The binding site on peptidyl-tRNA hydrolase from Candidatus Marsarchaeota poses a problem of fit. Its helices present glycine and alanine, which offer little side chain to grip, alongside larger greasy residues and charged lysines. A binder has to cover this uneven surface without stranding polar groups away from water.

The target sequence is: MDTDYKQVIVVRKDLKLGCGKIAAQVAHASLGSYLECLKLKPEWVTRWKEKGWKKVVTRVLSESEIPPLIEQSKKLNVPFFIVYDAGLTQIPPNTLTCVGFGPAPSDIIDKITGHLKLL

The starting minibinder, 77 residues long, is: GDEELVTVTITIRYTDGVIKVSLDLDDDEVDDDNFEKLFELIDRALFEALEQFDLSGDSERTFTVTIDLDDDSVTFN

In silico complex, binder last:
Amino acid sequence: MDTDYKQVIVVRKDLKLGCGKIAAQVAHASLGSYLECLKLKPEWVTRWKEKGWKKVVTRVLSESEIPPLIEQSKKLNVPFFIVYDAGLTQIPPNTLTCVGFGPAPSDIIDKITGHLKLL
Amino acid sequence: GDEELVTVTITIRYTDGVIKVSLDLDDDEVDDDNFEKLFELIDRALFEALEQFDLSGDSERTFTVTIDLDDDSVTFN
């Protein structure tokens, strides 16, 4: 049985960002999470690349849904990366906009994000 | 109509072993139906920019990328 691998990005849809800005934030989170995973779990990155770079974008409706995901990711040793708005717009600096998780084995990362709805 | 073009500015900064990335878009009016396509093209552009980036010392480089949503093209300027 081949182990499936994926990266999951979680977006704060409650911020009501435009589609283009969401795409940019998601790409940033994807890269940041990839780099963390390359440092901490390089074998997962290798396997994920070999299997086609699968990425899934999900959403939450409040910032309070994020800390439990991060705590579970830490428990399961899944690398992650948090994206903050740098204050380049009228939004206050350090606004959390999204989080990237993995790449990781799908059965592991589903324990973190499998309950979330797609964006 | 003309081609639907999105300009993305990608800045990669490498300082003291840390890579930082900044992405900026000029077009806030992208249709929700184009989200997945735009994400995939920005993602491709970002990884291509990183592959071109020289990590031999502290540096910063800005890439200007044109994305054409009509033909799925990514062009570095």

All structures and binding changes here are computational predictions, not laboratory observations. Each design mutates the parent sequence, meaning the best binder so far.

## Design 1: Positions 19, 46 and 47

Changing isoleucine 19 to leucine, leucine 46 to phenylalanine and phenylalanine 47 to aspartate is predicted to be damaging. On the binder's first helix, Leu46 meets target Ala27 and Leu31, while Phe47 lies against target Leu31, Tyr34 and Trp53. The variant cannot be placed reliably, but aspartate probably suits those greasy neighbours poorly.

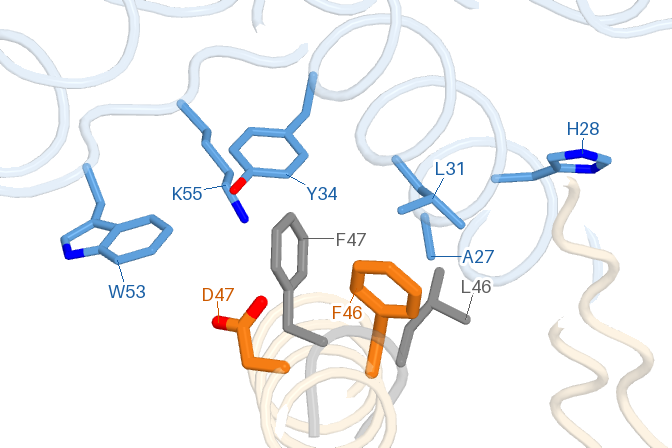
Phenylalanine 47 to aspartate and leucine 46 to phenylalanine near target Leu31, Tyr34 and Trp53, with old side chains gray, new ones orange and target residues blue. Throughout, dashed lines are the polar contacts of just the one model drawn; a bond that most other predictions lack is treated as absent in the text.

## Design 2: Positions 35 and 39

With phenylalanine 35 to aspartate and phenylalanine 39 to leucine, the modelled interaction gets weaker. The original helix rings cover a nonpolar patch including target Ile22, Val26 and Val57. No dependable arrangement emerges, perhaps because the mutations shrink that cover and introduce a charge.

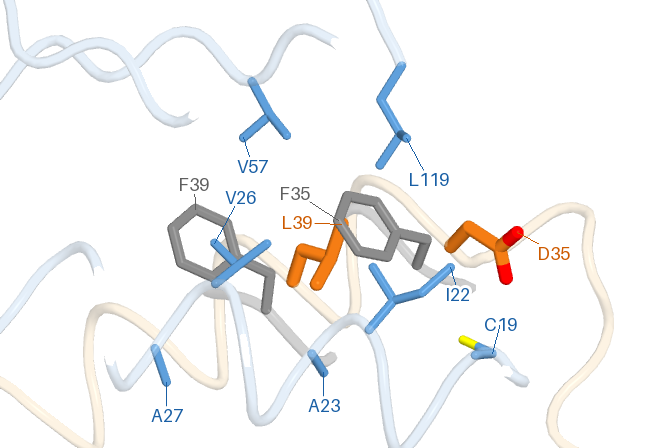
Phenylalanine 35 to aspartate and phenylalanine 39 to leucine near target Ile22, Val26 and Val57.

## Design 3: Positions 23, 25 and 42

Together, leucine 23 to alanine, leucine 25 to isoleucine and isoleucine 42 to methionine are predicted to destabilize the complex. The old residues touch target Ala24, Gly20, and Ala23 with Ala27, respectively. The new contacts are uncertain, though alanine may be too short to reach such a low surface.

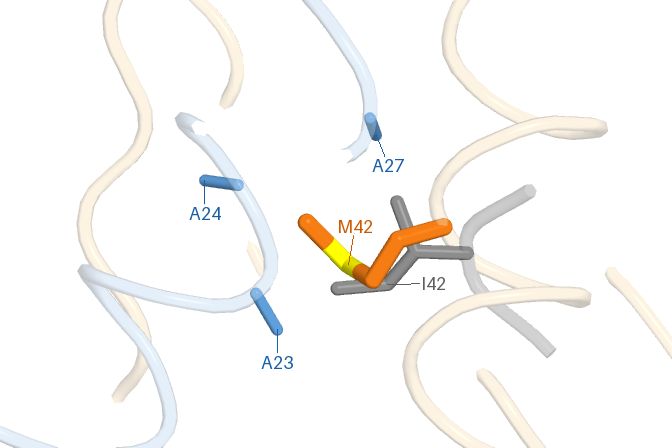
Isoleucine 42 to methionine beside target Ala23, Ala24 and Ala27.

## Design 4: Positions 25, 34 and 43

Changing leucine 25 to methionine, asparagine 34 to leucine and aspartate 43 to valine is predicted to be advantageous. In the binder's loop, Met25 keeps target Gly20 and adds Ala24. Binder Val43 trades a salt bridge to target Lys55 for contact with Ala27, while position 34 still has no steady partner. Extra nonpolar packing may explain the gain, and this becomes the parent sequence.

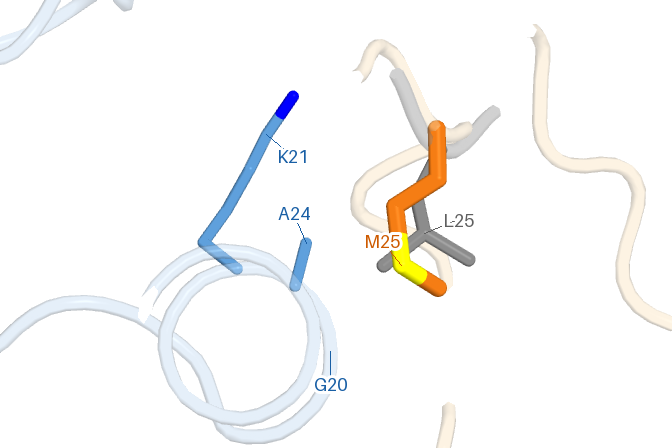
Leucine 25 to methionine beside target Gly20, Lys21 and Ala24.

## Design 5: Positions 19 and 35

A design with isoleucine 19 to phenylalanine and phenylalanine 35 to tyrosine is expected to be a weaker binder. Binder Ile19 only grazes target Leu35, whereas Phe35 nestles among target Cys19, Ile22, Ala23 and Leu119. Either larger replacement could crowd the interface, though their placement is unresolved.

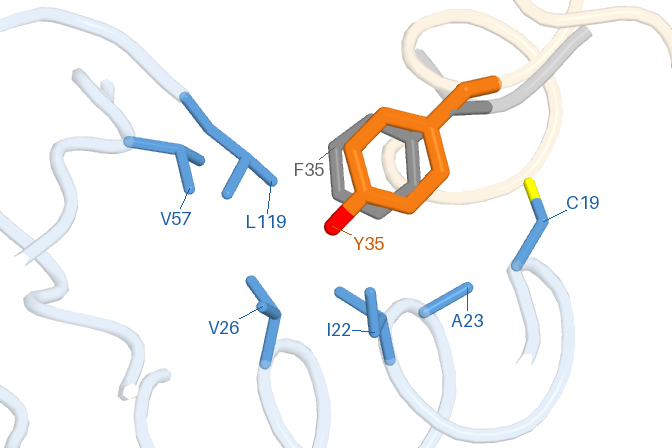
Phenylalanine 35 to tyrosine near target Cys19, Ile22 and Leu119.

## Design 6: Positions 39 and 47

Mutating phenylalanine 39 to asparagine and phenylalanine 47 to tyrosine weakens the modelled interaction. No trustworthy complex results. Asparagine is probably a poor substitute for a ring against target Val26 and Val57, and tyrosine's hydroxyl may be awkward near target Trp53.

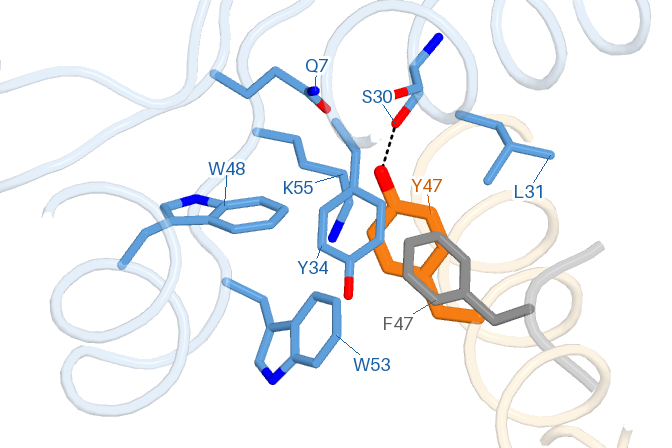
Phenylalanine 47 to tyrosine near target Leu31, Tyr34 and Trp53.

## Design 7: Positions 27 and 38

Aspartate 27 to glutamate with leucine 38 to isoleucine is predicted to be damaging. Their respective contacts with target Lys21 and Ala23 disappear, and the binder shifts. Its Val21 gains packing against target His28, but its Met25 leaves target Gly20 and Ala24, and its Phe39 leaves target Ala27. Even conservative mutations can apparently unseat neighbours.

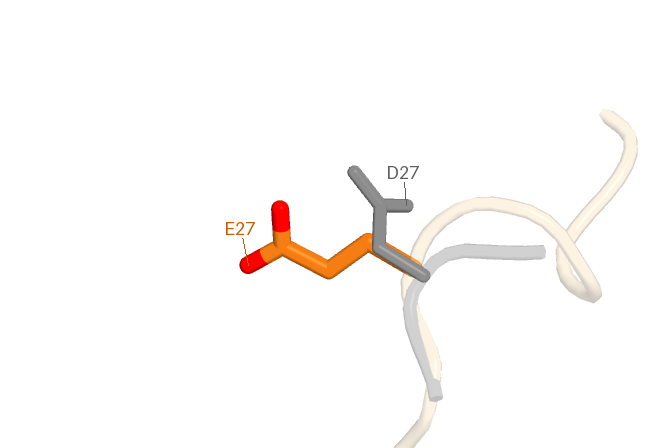
Aspartate 27 to glutamate, with the old binder superimposed on the new arrangement.

## Design 8: Positions 25, 30 and 35

Methionine 25 to valine, valine 30 to glutamate and phenylalanine 35 to tyrosine are predicted to destabilize the complex. In the parent sequence, Met25 spans target Gly20 and Ala24, and the other two touch target Cys19. Shorter reach and added polarity are plausible causes, but the new geometry is uncertain.

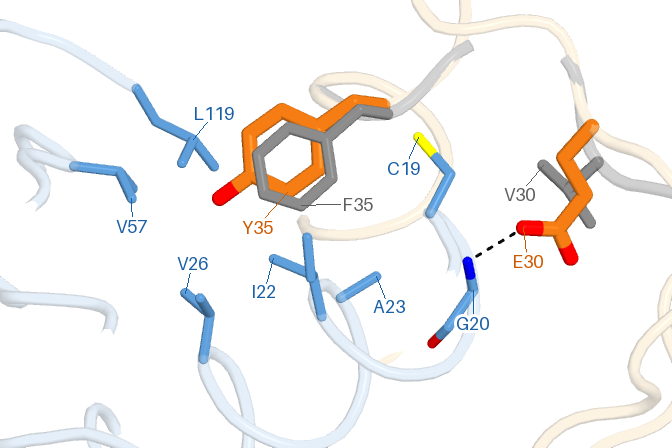
Phenylalanine 35 to tyrosine and valine 30 to glutamate around target Cys19, Gly20 and Ile22.

## Design 9: Positions 23 and 31

With leucine 23 to threonine and aspartate 31 to isoleucine, the modelled interaction gets much weaker. From the binder's second strand, Leu23 rests on target Ala24 and His28, while loop residue Asp31 merely brushes target Cys19. That makes the smaller, polar threonine the likelier cause, without a reliable structure to confirm it.

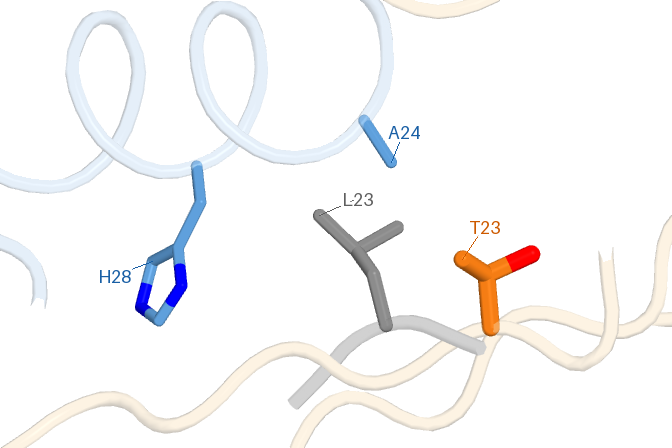
Leucine 23 to threonine beside target Ala24 and His28.

## Design 10: Positions 23 and 46

Changing leucine 23 to phenylalanine and leucine 46 to lysine is predicted to be severely damaging. The variant's position is unclear. A rigid ring may not fit against target Ala24 and His28, and lysine would bring charge to the nonpolar target pair Ala27 and Leu31.

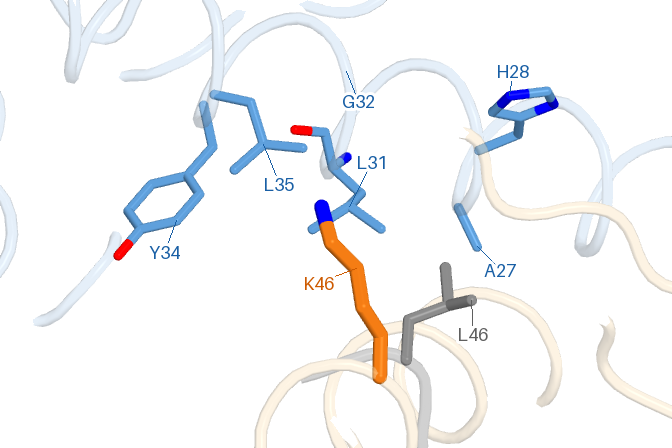
Leucine 46 to lysine near target Ala27 and Leu31, overlaid on the earlier design's arrangement.

## Design 11: Positions 46 and 50

Leucine 46 to alanine plus leucine 50 to glutamine is expected to give a weaker binder. The first leucine covers target Ala27 and Leu31, and the second skims target Leu31 and Leu35. New contacts cannot be assigned, but both mutations remove greasy surface that probably shields this patch.

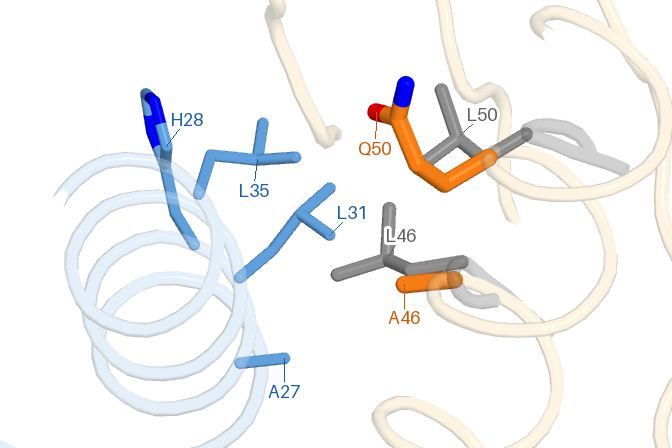
Leucine 46 to alanine and leucine 50 to glutamine near target Ala27, Leu31 and Leu35.

## Design 12: Positions 21 and 27

Valine 21 to leucine with aspartate 27 to glycine is predicted to be tolerated, with essentially no change. Binder Leu21 retains a backbone hydrogen bond to target His28 and contact with Leu31, and adds packing against His28. Binder Gly27 loses target Lys21. Gain and loss may cancel, and the parent sequence stays.

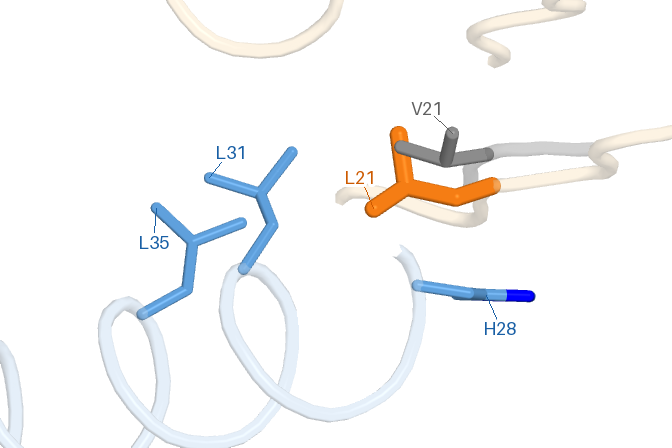
Valine 21 to leucine beside target His28, Leu31 and Leu35.

## Design 13: Positions 23, 39 and 40

The modelled interaction gets weaker with leucine 23 to isoleucine, phenylalanine 39 to leucine and glutamate 40 to proline. The first two reshape side chains facing target Ala24 and Val26, respectively. Proline cannot keep glutamate's salt bridge to target Lys55 and may distort the helix, though no clear binding mode emerges.

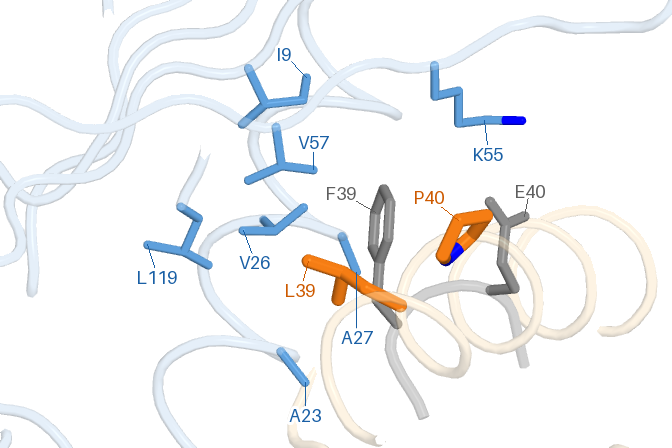
Phenylalanine 39 to leucine and glutamate 40 to proline near target Val26, Lys55 and Val57.

## Design 14: Positions 35 and 50

Phenylalanine 35 to histidine and leucine 50 to tyrosine are together predicted to stabilize the complex. Binder Tyr50 settles on target Leu31 and Leu35, which leucine only skimmed. Binder His35 loses target Ile22 and Ala23 and just grazes Cys19 and Leu119, so the broad tyrosine ring is the likelier contributor.

Elsewhere, binder Asp27 gains target Gly18 and a hydrogen bond to the Gly20 backbone, while binder Met25 loses target Ala24. Binder Val21 swaps its hydrogen bond to target His28 for packing and leaves Leu31. Both mutations carry forward.

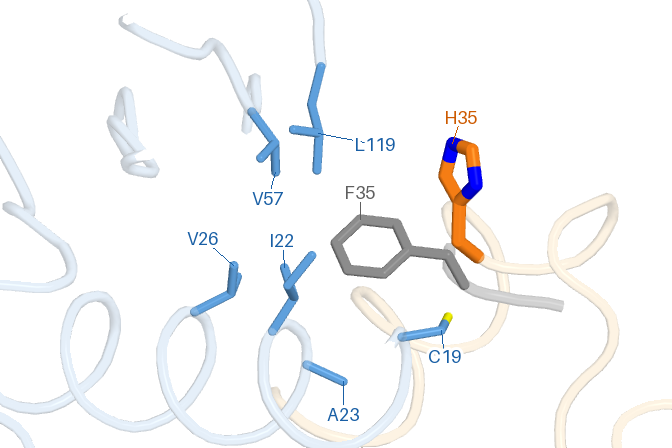
Phenylalanine 35 to histidine near target Cys19, Ile22 and Leu119.

## Design 15: Positions 28, 32 and 42

Changing aspartate 28 to glutamate, aspartate 32 to histidine and isoleucine 42 to alanine is predicted to be highly damaging. Of the old residues, only Ile42 has a steady partner, target Ala23. The variant has no credible placement, and the contacts do not explain so large a loss.

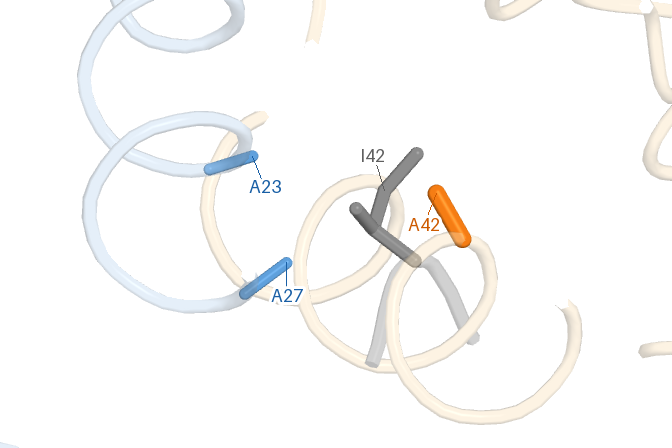
Isoleucine 42 to alanine near target Ala23 and Ala27, overlaid on the earlier design's arrangement.

## Design 16: Positions 21, 35 and 47

With valine 21 to alanine, histidine 35 to glutamine and phenylalanine 47 to glutamine, the design is expected to be a far weaker binder. Binder Val21 rests on target His28, and binder His35 makes only light contact. Losing the ring that covers target Ser30, Leu31, Tyr34 and Trp53 may cost most, although the new interface is unresolved.

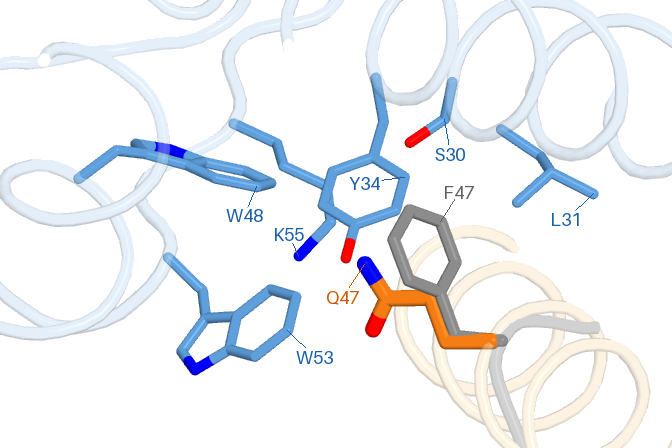
Phenylalanine 47 to glutamine near target Tyr34 and Trp53, overlaid on the earlier design's arrangement.

## Design 17: Positions 21, 28 and 39

The modelled interaction gets stronger with valine 21 to isoleucine, aspartate 28 to glutamate and phenylalanine 39 to isoleucine. Binder Ile21 reaches target Leu31 as well as His28, and binder Glu28 brushes target Cys19. Binder Ile39 keeps target Ala23 and exchanges Ile22, Val57 and Leu119 for Val26.

Binder Leu38 also gains target Cys19, but binder Asp27 loses target Gly18 and Gly20, and binder Glu40 loses its salt bridge. Better nonpolar fit may outweigh these losses. This becomes the parent sequence.

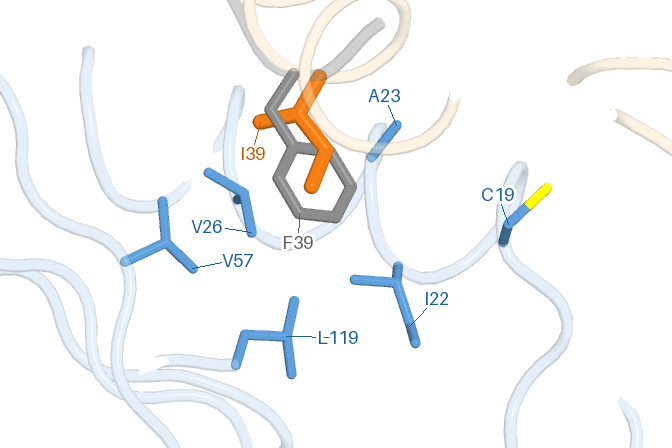
Phenylalanine 39 to isoleucine near target Ala23, Val26 and Val57.

## Design 18: Positions 42 and 62

Isoleucine 42 to alanine with threonine 62 to isoleucine is predicted to be advantageous, and both are kept. Binder Ala42 still touches target Ala23, while position 62, on the third strand, has no steady target contact before or after. Binder Leu23 gains target Ala27, binder Met25 gains target Ala23, and binder Asp27 regains its hydrogen bond to target Gly20.

Alanine may let its neighbours approach more closely. It also appears in design 15, so that loss probably reflects the accompanying mutations or the different parent sequence.

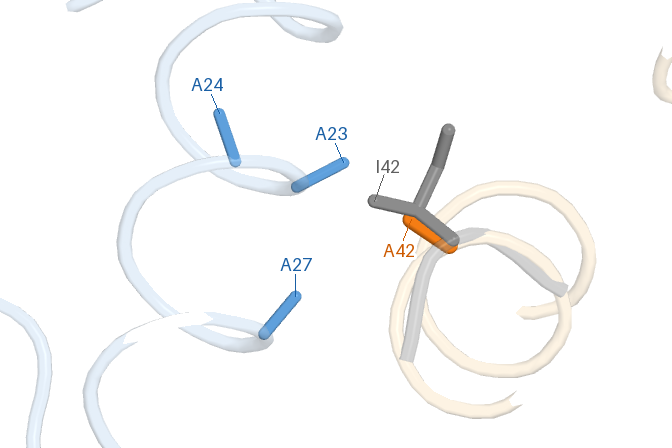
Isoleucine 42 to alanine beside target Ala23, Ala24 and Ala27.

## What this target wants

Design 18 is the best overall, with a confidently modelled interface and much stronger predicted binding than the start.

Its sequence is: GDEELVTVTITIRYTDGVIKISLDMDDEEVDDDLHEKLIELAVRALFEAYEQFDLSGDSERIFTVTIDLDDDSVTFN

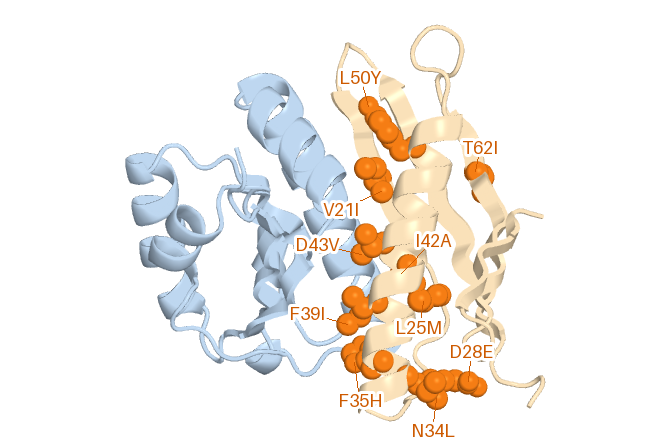
The final complex, with the target pale blue, the binder pale orange and side chains that differ from the start as orange spheres.

The predictions favor a continuous nonpolar face. Binder Leu23, Met25, Leu38, Ile39, Ala42 and Val43 cover the target's low stretch from Gly20 to Ala27. Binder Ile21 and Leu46 add aliphatic packing around target Leu31, while the rings of binder Phe47 and Tyr50 reach target Tyr34, Trp53 and Leu35. Polar groups fit at one end, where binder Asp27 and His35 hydrogen bond to the target backbone from Cys19 to Lys21. Salt bridges to target Lys55 appear dispensable.

The predictions disfavor designs that replace binder Leu23, Leu46 or Phe47, put aspartate or tyrosine at 35, put leucine or asparagine at 39, or introduce proline into the helix. Because every design combines mutations, these preferences remain inferences from their joint effects.